Recognition of a Caldivirga thioredoxin-like fold protein by an antibody Fv

Acidic side chains and polar loops lay close to hydrophobic residues at this site on a thioredoxin-like fold domain-containing protein from Caldivirga. An antibody had to cover the greasy surface while supplying partners for any polar groups it took out of water. All structures and binding effects described here were computed from models, not measured.

Target sequence: MEVIVITASWDVHLGFIKYHCRRLLRKGIPCEVTMINNNDAKELLIKYGVKNGIIRIPTVLVLSKNGVNVIDVYQLRSL

Starting Fv: VH: EVQLQQSGAELVKAGASVKLSCPASGLSHPSPFLHWVKQRPEQGLEWIGRIIEVTGITKFDPKFQGKATITADTSSNTAYLQLSSLTSEDTAVYYCARTLNKALVYWGQGTTLTVSS VL: DIQMTQSSSSFSVSLGDRVTITCKATEDIDDKVAWYQQKPGSAPRLLISGEDLLQTGVPSRFSGSGSGKDYTLSITSLQTEDVATYYCQQTYNSPRTFGGGTKLEIK

Modelled complex:
């Protein structure tokens, strides 16, 4: 399992994201925090981070045997 | 475990094109990124570009724009590097590599390309 | 685009030495650096990604540090198997540029 979080420096969830991403890393689960101005992140955001014509910041991706899943930011705690 | 088994060595004439392959085995989930890296004899590593396999979208270092093309076949878990208008400067070892947490964790063994005049 | 500069192309070292290899980025890369080891005839091997997260099977004598534009790879108590070329790479943005490499040679 691998986790990718696409966010921005102004995201109010940034502290929550960084805390839980570090927790996942200590558990041996790769977790990456990347910013929307990153040109790799933009492409993932276009594919997965748009719902009903709205770009969602943060976008949290979980890559697993079941493919790529988008989860709510607060679900990071449950991983 | 992930293994990248690159195609064998190539000897190609200047001016021609070549297509190198990087089939992967042991993938446990879709990897969003596959990278190609060049290393000329006794020189450093040069990042060529990457493909986002789930979208097919590529990005290149500007020095390889127009020289390199990266494609992928998701049904066979194989990525390709095509190099056009070959010159002696293209003589190098070419690596494919896959990211885990942004870093290049899984490396192929390299394909040696020799461009003859 | 971000360029990575390794200040020394080679070091002459002795077994047991502490070795420090530096890498400087042209922009702040927010600790998004990776360090690779390469021995002749082999593909590069990832040692460290991010701040100082060692990869599985990498000896604890390897450590990474730095922030902003300036990053280091440290090897404490150099062993014979550590004789290799070391590359940094910024993983902040594409193109994901490498440093020029630093080769360790035994005195």
């Amino acid at each position: 399992m691998e986790v990718i979080v696409i966010t921005a420096s102004w995201d109010v969830h940034l502290g929550f994201i960084k805390y839980h991403c570090r927790r996942l890393l200590r558990k041996g689960i790769p977790c990456e925090v990347t910013m929307i101005n990153n040109n790799d992140a933009k492409e993932l955001l276009i594919k997965y981070g748009v719902k009903n014509g709205i770009i969602r910041i943060p976008t949290v991706l979980v890559l697993s045997k079941n493919g790529v899943n988008v989860i709510d930011v607060y679900q990071l705690r449950s991983l | 475990e992930v293994q990248l088994q690159q195609s064998g060595a190539e000897l190609v004439k200047a001016g021609a094109s070549v297509k190198l392959s990087c089939p992967a085995s042991g993938l446990s989930h879709p990897s969003p990124f596959l990278h190609w890296v060049k290393q000329r004899p006794e020189q450093g590593l040069e990042w060529i570009g990457r493909i986002i396999e789930v979208t097919g979208i590529t990005k290149f270092d500007p020095k390889f724009q127009g020289k390199a093309t990266i494609t992928a076949d998701t049904s066979s878990n194989t990525a390709y590097l095509q190099l056009s208008s070959l010159t002696s400067e293209d003589t190098a070892v070419y690596y494919c590599a896959r990211t885990l947490n942004k870093a290049l964790v899984y490396w192929g063994q390299g394909t040696t390309l020799t461009v003859s005049s | 685009d971000i360029q990575m500069t390794q200040s020394s192309s080679s070091f002459s070292v002795s077994l047991g030495d502490r070795v420090t290899i530096t890498c400087k980025a042209t922009e702040d890369i927010d600790d998004k650096v990776a360090w690779y080891q390469q021995k002749p005839g082999s593909a590069p091997r990832l040692l460290i990604s991010g701040e100082d997260l060692l990869q599985t099977g990498v000896p604890s004598r390897f450590s990474g540090s730095g922030s902003g534009k300036d990053y280091t790879l440290s090897i404490t108590s150099l062993q014979t198997e550590d004789v290799a070329t070391y590359y940094c790479q910024q993983t902040y943005n594409s193109p994901r540029t490498f440093g020029g490499g630093t080769k360790l040679e035994i005195k």

Residues were numbered sequentially along each chain, not by an antibody convention. Each mutant was made from, and compared with, the best design so far, called the reference.

1. Heavy-chain S28W, T55Y and L100M together were disfavored by the calculation. In the reference, S28 had grazed target K65, T55 had rested on K47, and L100 on P30. Added bulk may have crowded the interface, but the mutant had no reliable pose to show this.

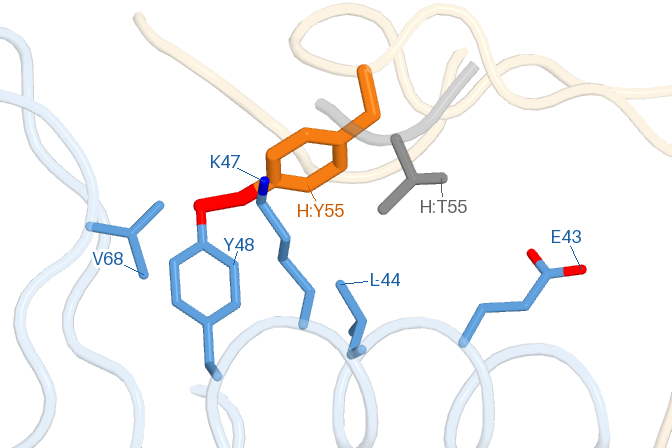
Heavy-chain T55Y near target E43, L44, K47 and Y48, with the old side chain gray, the new one orange and target residues blue. Throughout, dashed lines are the polar contacts of just the one model drawn; a bond that most other predictions lack is treated as absent in the text.

2. With heavy-chain F33R and N101K, predicted binding was essentially unchanged, and the reference stood. R33 exchanged packing on target D40 for salt bridges to E2 and E32, while K101 lay against L25, which the asparagine had only brushed. The cost of desolvating the charges may have offset the new pairing.

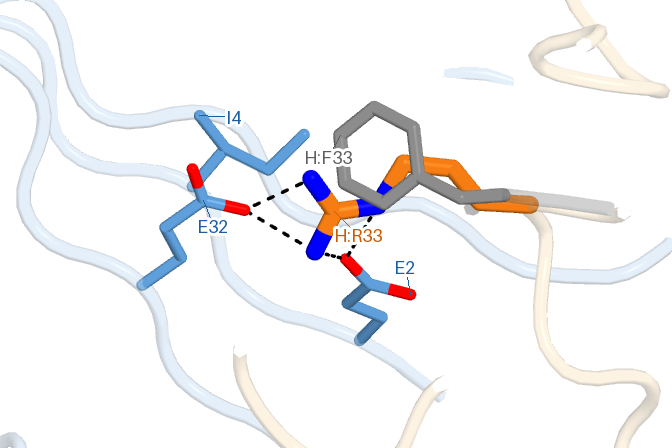
Heavy-chain F33R with target E2, I4 and E32, the old binder laid onto the new pose.

3. Light-chain S94Q and R96H made the modelled interaction much weaker, with no dependable pose. S94 had hydrogen-bonded to target D40 and, through its backbone, to N39, while R96 had formed a salt bridge with D40. A longer glutamine and a shorter, mostly neutral histidine probably served that carboxylate poorly.

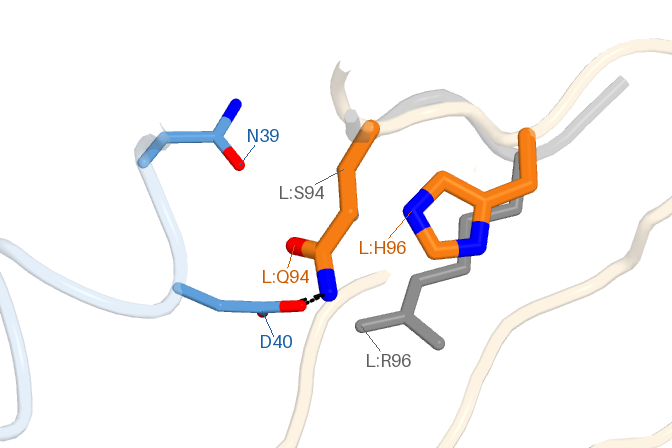
Light-chain S94Q and R96H beside target N39 and D40.

4. Heavy-chain H29K with light-chain S94L was far less likely to bind, by the model, and could not be placed with confidence. H29 had lain against target L63 and S64. Leucine could not replace the S94 hydrogen bond to D40, a plausible cause, although the lysine may have contributed.

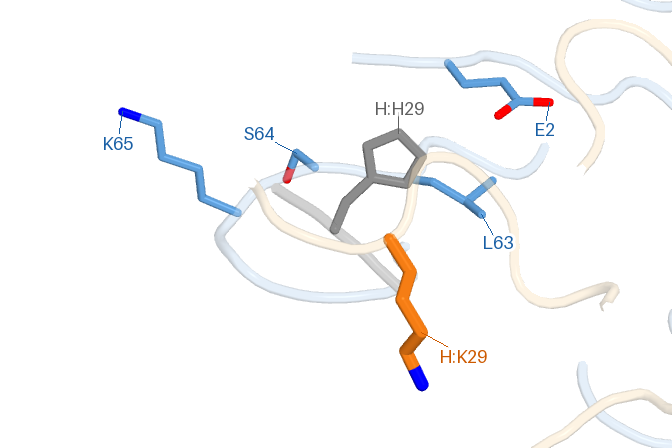
Heavy-chain H29K near target E2, L63, S64 and K65, the mutant laid onto the earlier pose.

5. Heavy-chain T99S and light-chain N93D were predicted to improve binding and gave a new reference. Position 99 made no lasting target contact either way. N93 had hydrogen-bonded to target N39; D93 packed against N38 and N39 and bonded to the backbone of both N39 and D40. Backbone NH groups suit a carboxylate, which may have outweighed repulsion from D40. Heavy-chain V54 and K59 also gained contacts.

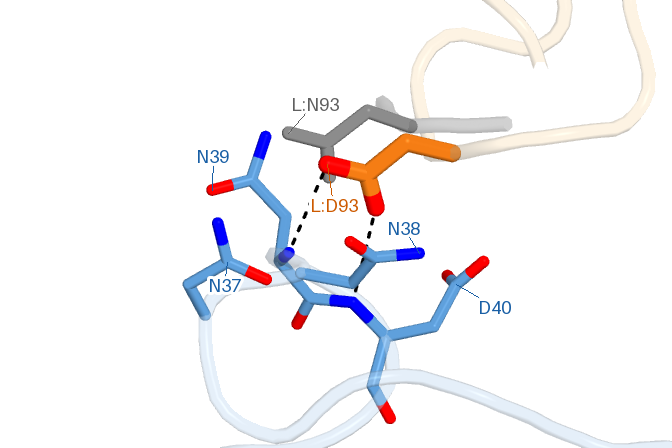
Light-chain N93D at target N37, N38, N39 and D40.

6. Predicted binding was weaker with heavy-chain S31D and light-chain Y92Q. D31 set a negative charge near target E2, which serine had merely skimmed. Q92 kept the backbone hydrogen bond to target N38 but lost the tyrosine's packing there. Either change could have been costly.

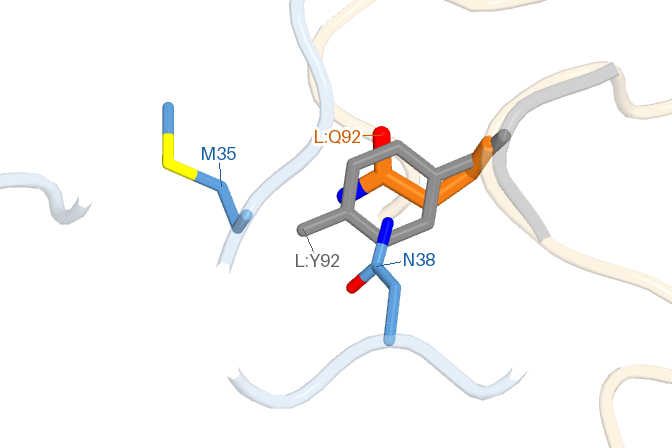
Light-chain Y92Q with target M35 and N38.

7. Heavy-chain H29N and S31R were favored by the calculation and entered the reference. Position 29, by then only glancing off target M1, added a faint contact with G28, and position 31 still scarcely reached E2. These contacts did not explain the gain.

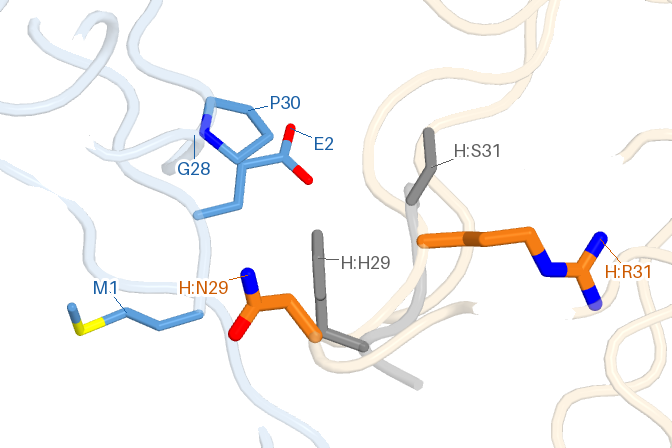
Heavy-chain H29N and S31R near target M1, E2, G28 and P30.

8. Heavy-chain F33I and V54S were predicted to impair binding severely, leaving no trustworthy pose. F33 had by now settled across target E2, I4 and E32, and V54 against L63 and G67. Isoleucine may have lacked the reach of phenylalanine or the earlier arginine, and serine offered L63 little nonpolar surface.

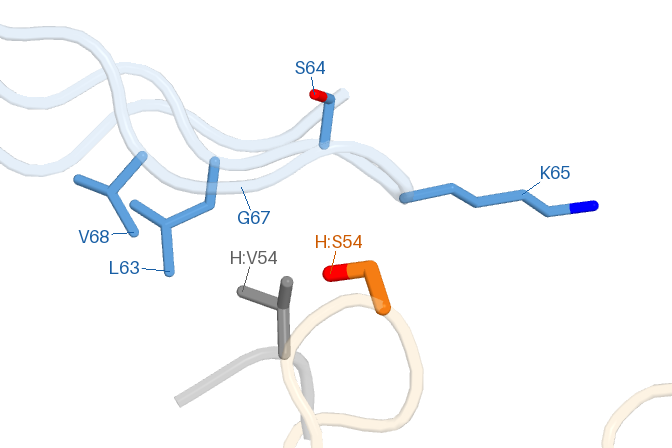
Heavy-chain V54S near target L63, G67 and V68.

9. The modelled interaction got weaker with heavy-chain P32F and light-chain D93N. F32 packed on target I4 and L63, whereas proline had lain on E2. N93 retained the bond to the N39 backbone but lost that to D40. The pose shifted, and heavy-chain F33 lost target E32 while heavy-chain I57 lost E43 and L44, suggesting that the aspartate had helped to position the Fv.

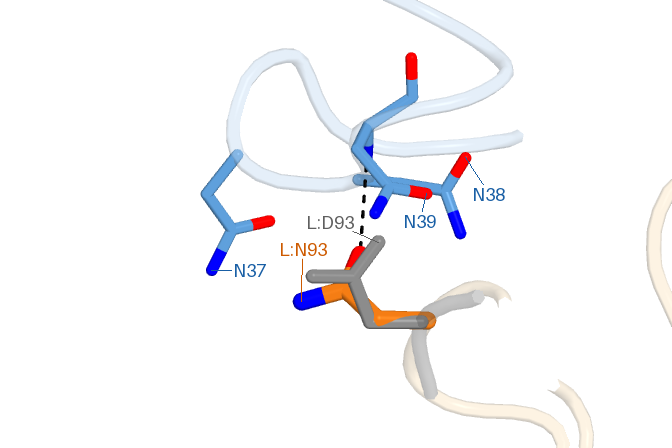
Light-chain D93N at target N37, N38 and N39, the old binder laid onto the new pose.

10. Heavy-chain R31P with light-chain R96Y was less likely to bind, by the model. P31 gave up a marginal contact with target E2. Y96 packed on and hydrogen-bonded to target D40 but could not balance its charge, a likely cost. Heavy-chain contacts were also reshuffled, with gains and losses.

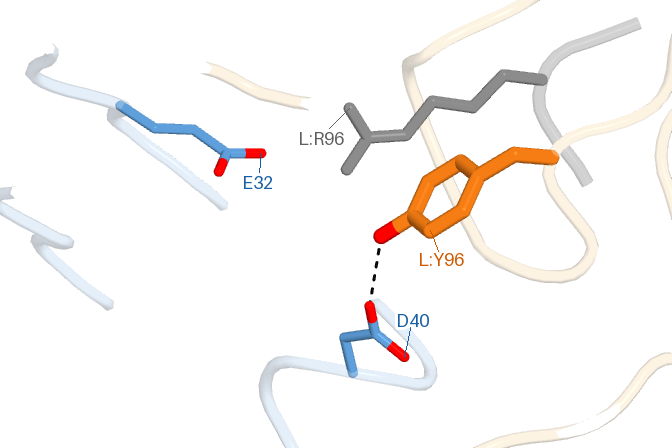
Light-chain R96Y with target E32 and D40.

11. The calculation disfavored heavy-chain T55D with light-chain D93H. T55 had packed on target Y48, whereas D55 only skirted K47. H93 stayed against target N38 and N39 but, like asparagine, missed the D40 backbone. Again the pose shifted, with heavy-chain F33 moving from target I4 and E32 to D40 and L44. A new salt bridge from heavy-chain R50 to target E43 apparently did not compensate.

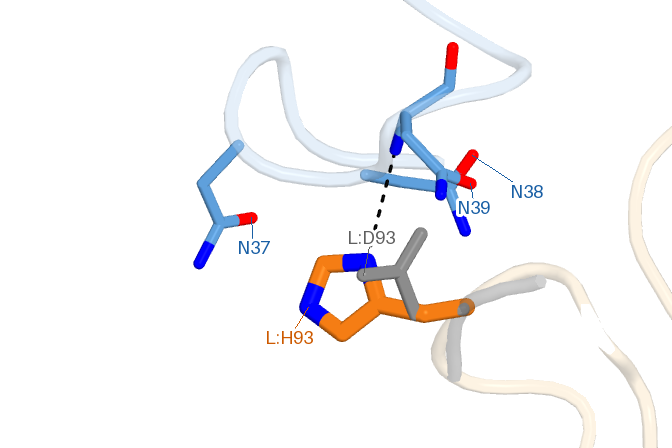
Light-chain D93H at target N37, N38 and N39, the old binder laid onto the new pose.

12. Heavy-chain P32V and light-chain R96Y gave weaker predicted binding. V32 kept its packing on target E2, reached L63 and added a backbone hydrogen bond to E2, plausibly using the NH that proline lacks. However, Y96 again replaced the D40 salt bridge with a hydrogen bond, and neighboring light-chain Y92 and D93 lost contacts. The repeated decline pointed toward R96Y, though it was never tested alone.

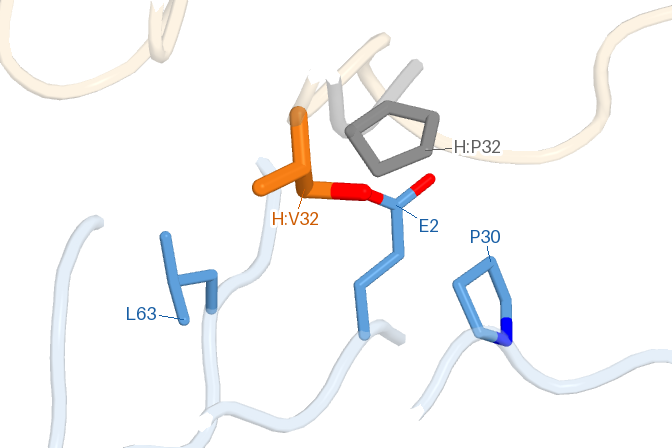
Heavy-chain P32V with target E2, P30 and L63.

13. Predicted binding was much weaker for heavy-chain V54Q with N101F, and no convincing pose emerged. V54 had packed on target L63 and G67, and N101 on L25. Glutamine, like serine, may have been too polar at 54. Alternatively, a rigid ring may not have fitted at 101, where flexible lysine had.

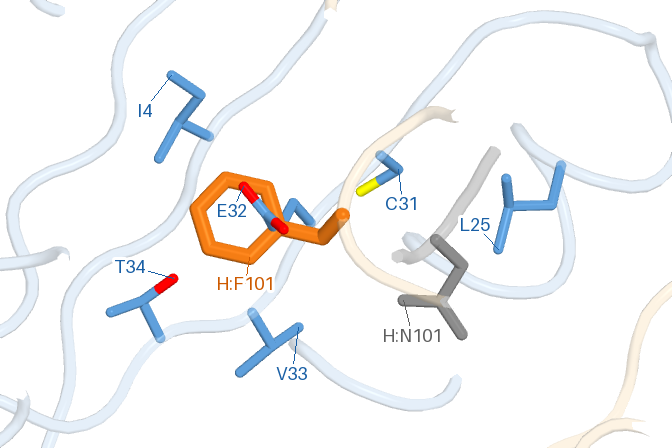
Heavy-chain N101F near target I4, L25, C31 and E32, the mutant laid onto the earlier pose.

14. With heavy-chain P32F and L100I, the modelled interaction got stronger, and both were carried forward. F32 extended the proline's contact with target E2 to L63 and S64, while I100 kept target P30 but released L25. Broader coverage by the ring may have helped. Its different showing in mutant 9 suggested that context mattered, perhaps the presence of light-chain D93.

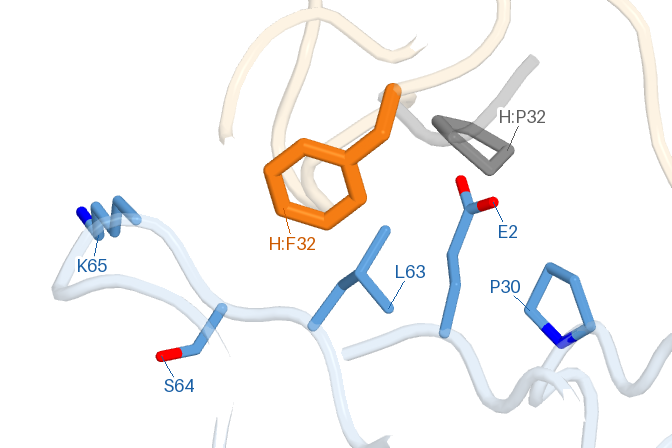
Heavy-chain P32F with target E2, L63, S64 and K65.

15. Heavy-chain P30I, R31S and L34A were predicted to improve binding and were retained. I30 and the restored S31 only brushed target E2 and P30, their predecessors had been similarly peripheral, and position 34 made no persistent contact. The contacts offered no explanation, though the loop's shape may have changed.

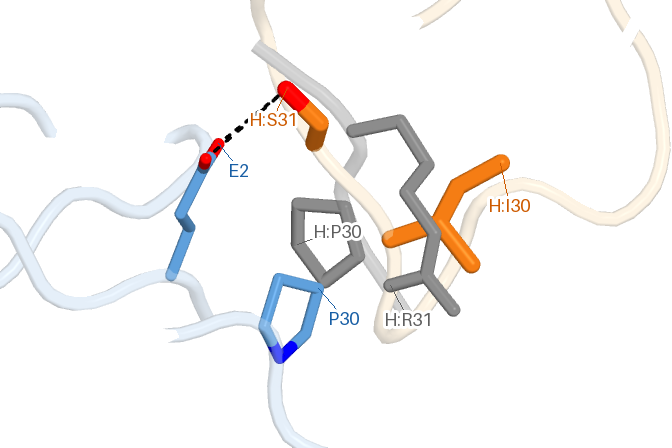
Heavy-chain P30I and R31S near target E2 and P30, the old binder laid onto the new pose.

Mutant 15 was the best design overall, with a confidently modelled interface and far stronger predicted binding than the starting Fv. It carried heavy-chain H29N, P30I, P32F, L34A, T99S and L100I, and light-chain N93D.

Final Fv: VH: EVQLQQSGAELVKAGASVKLSCPASGLSNISFFAHWVKQRPEQGLEWIGRIIEVTGITKFDPKFQGKATITADTSSNTAYLQLSSLTSEDTAVYYCARSINKALVYWGQGTTLTVSS VL: DIQMTQSSSSFSVSLGDRVTITCKATEDIDDKVAWYQQKPGSAPRLLISGEDLLQTGVPSRFSGSGSGKDYTLSITSLQTEDVATYYCQQTYDSPRTFGGGTKLEIK

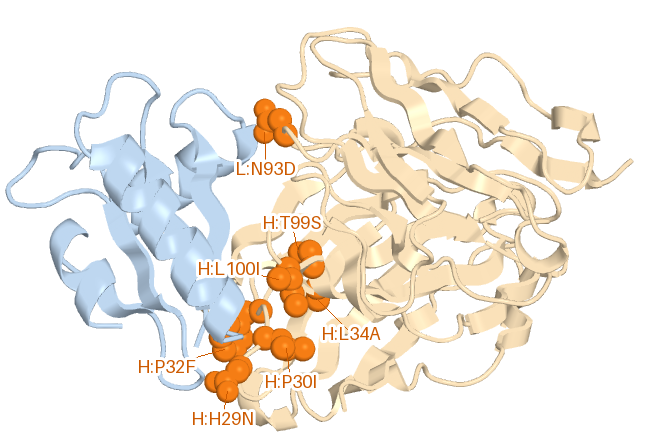
The final complex, with the target pale blue, the binder pale orange and side chains that differ from the start as orange spheres.

Because substitutions always came in groups, individual preferences remained inferences. At the target's N38–D40 segment, the predictions favored a precise polar fit: light-chain R96 and heavy-chain R50 to pair with D40, a small hydroxyl at light-chain 94, a carboxylate at light-chain 93 to engage the backbone, and an aromatic ring at light-chain 92.

Across the rest of the site they favored close packing: heavy-chain F32 and F33 over target E2, I4, E32 and L63, with arginine a possible alternative at 33, and heavy-chain I52, V54, I57 and I100 against target L44, L63 and P30. Heavy-chain T55 met target K47 and Y48, and heavy-chain K102 met the E32–T34 strand. Salt bridges from heavy-chain K59 to target E43 and light-chain E51 to target R22 completed the interface.

The predictions argued against removing the charge at light-chain 93 or 96, enlarging light-chain 94, making heavy-chain 54 polar, or placing an acid at heavy-chain 31 or 55.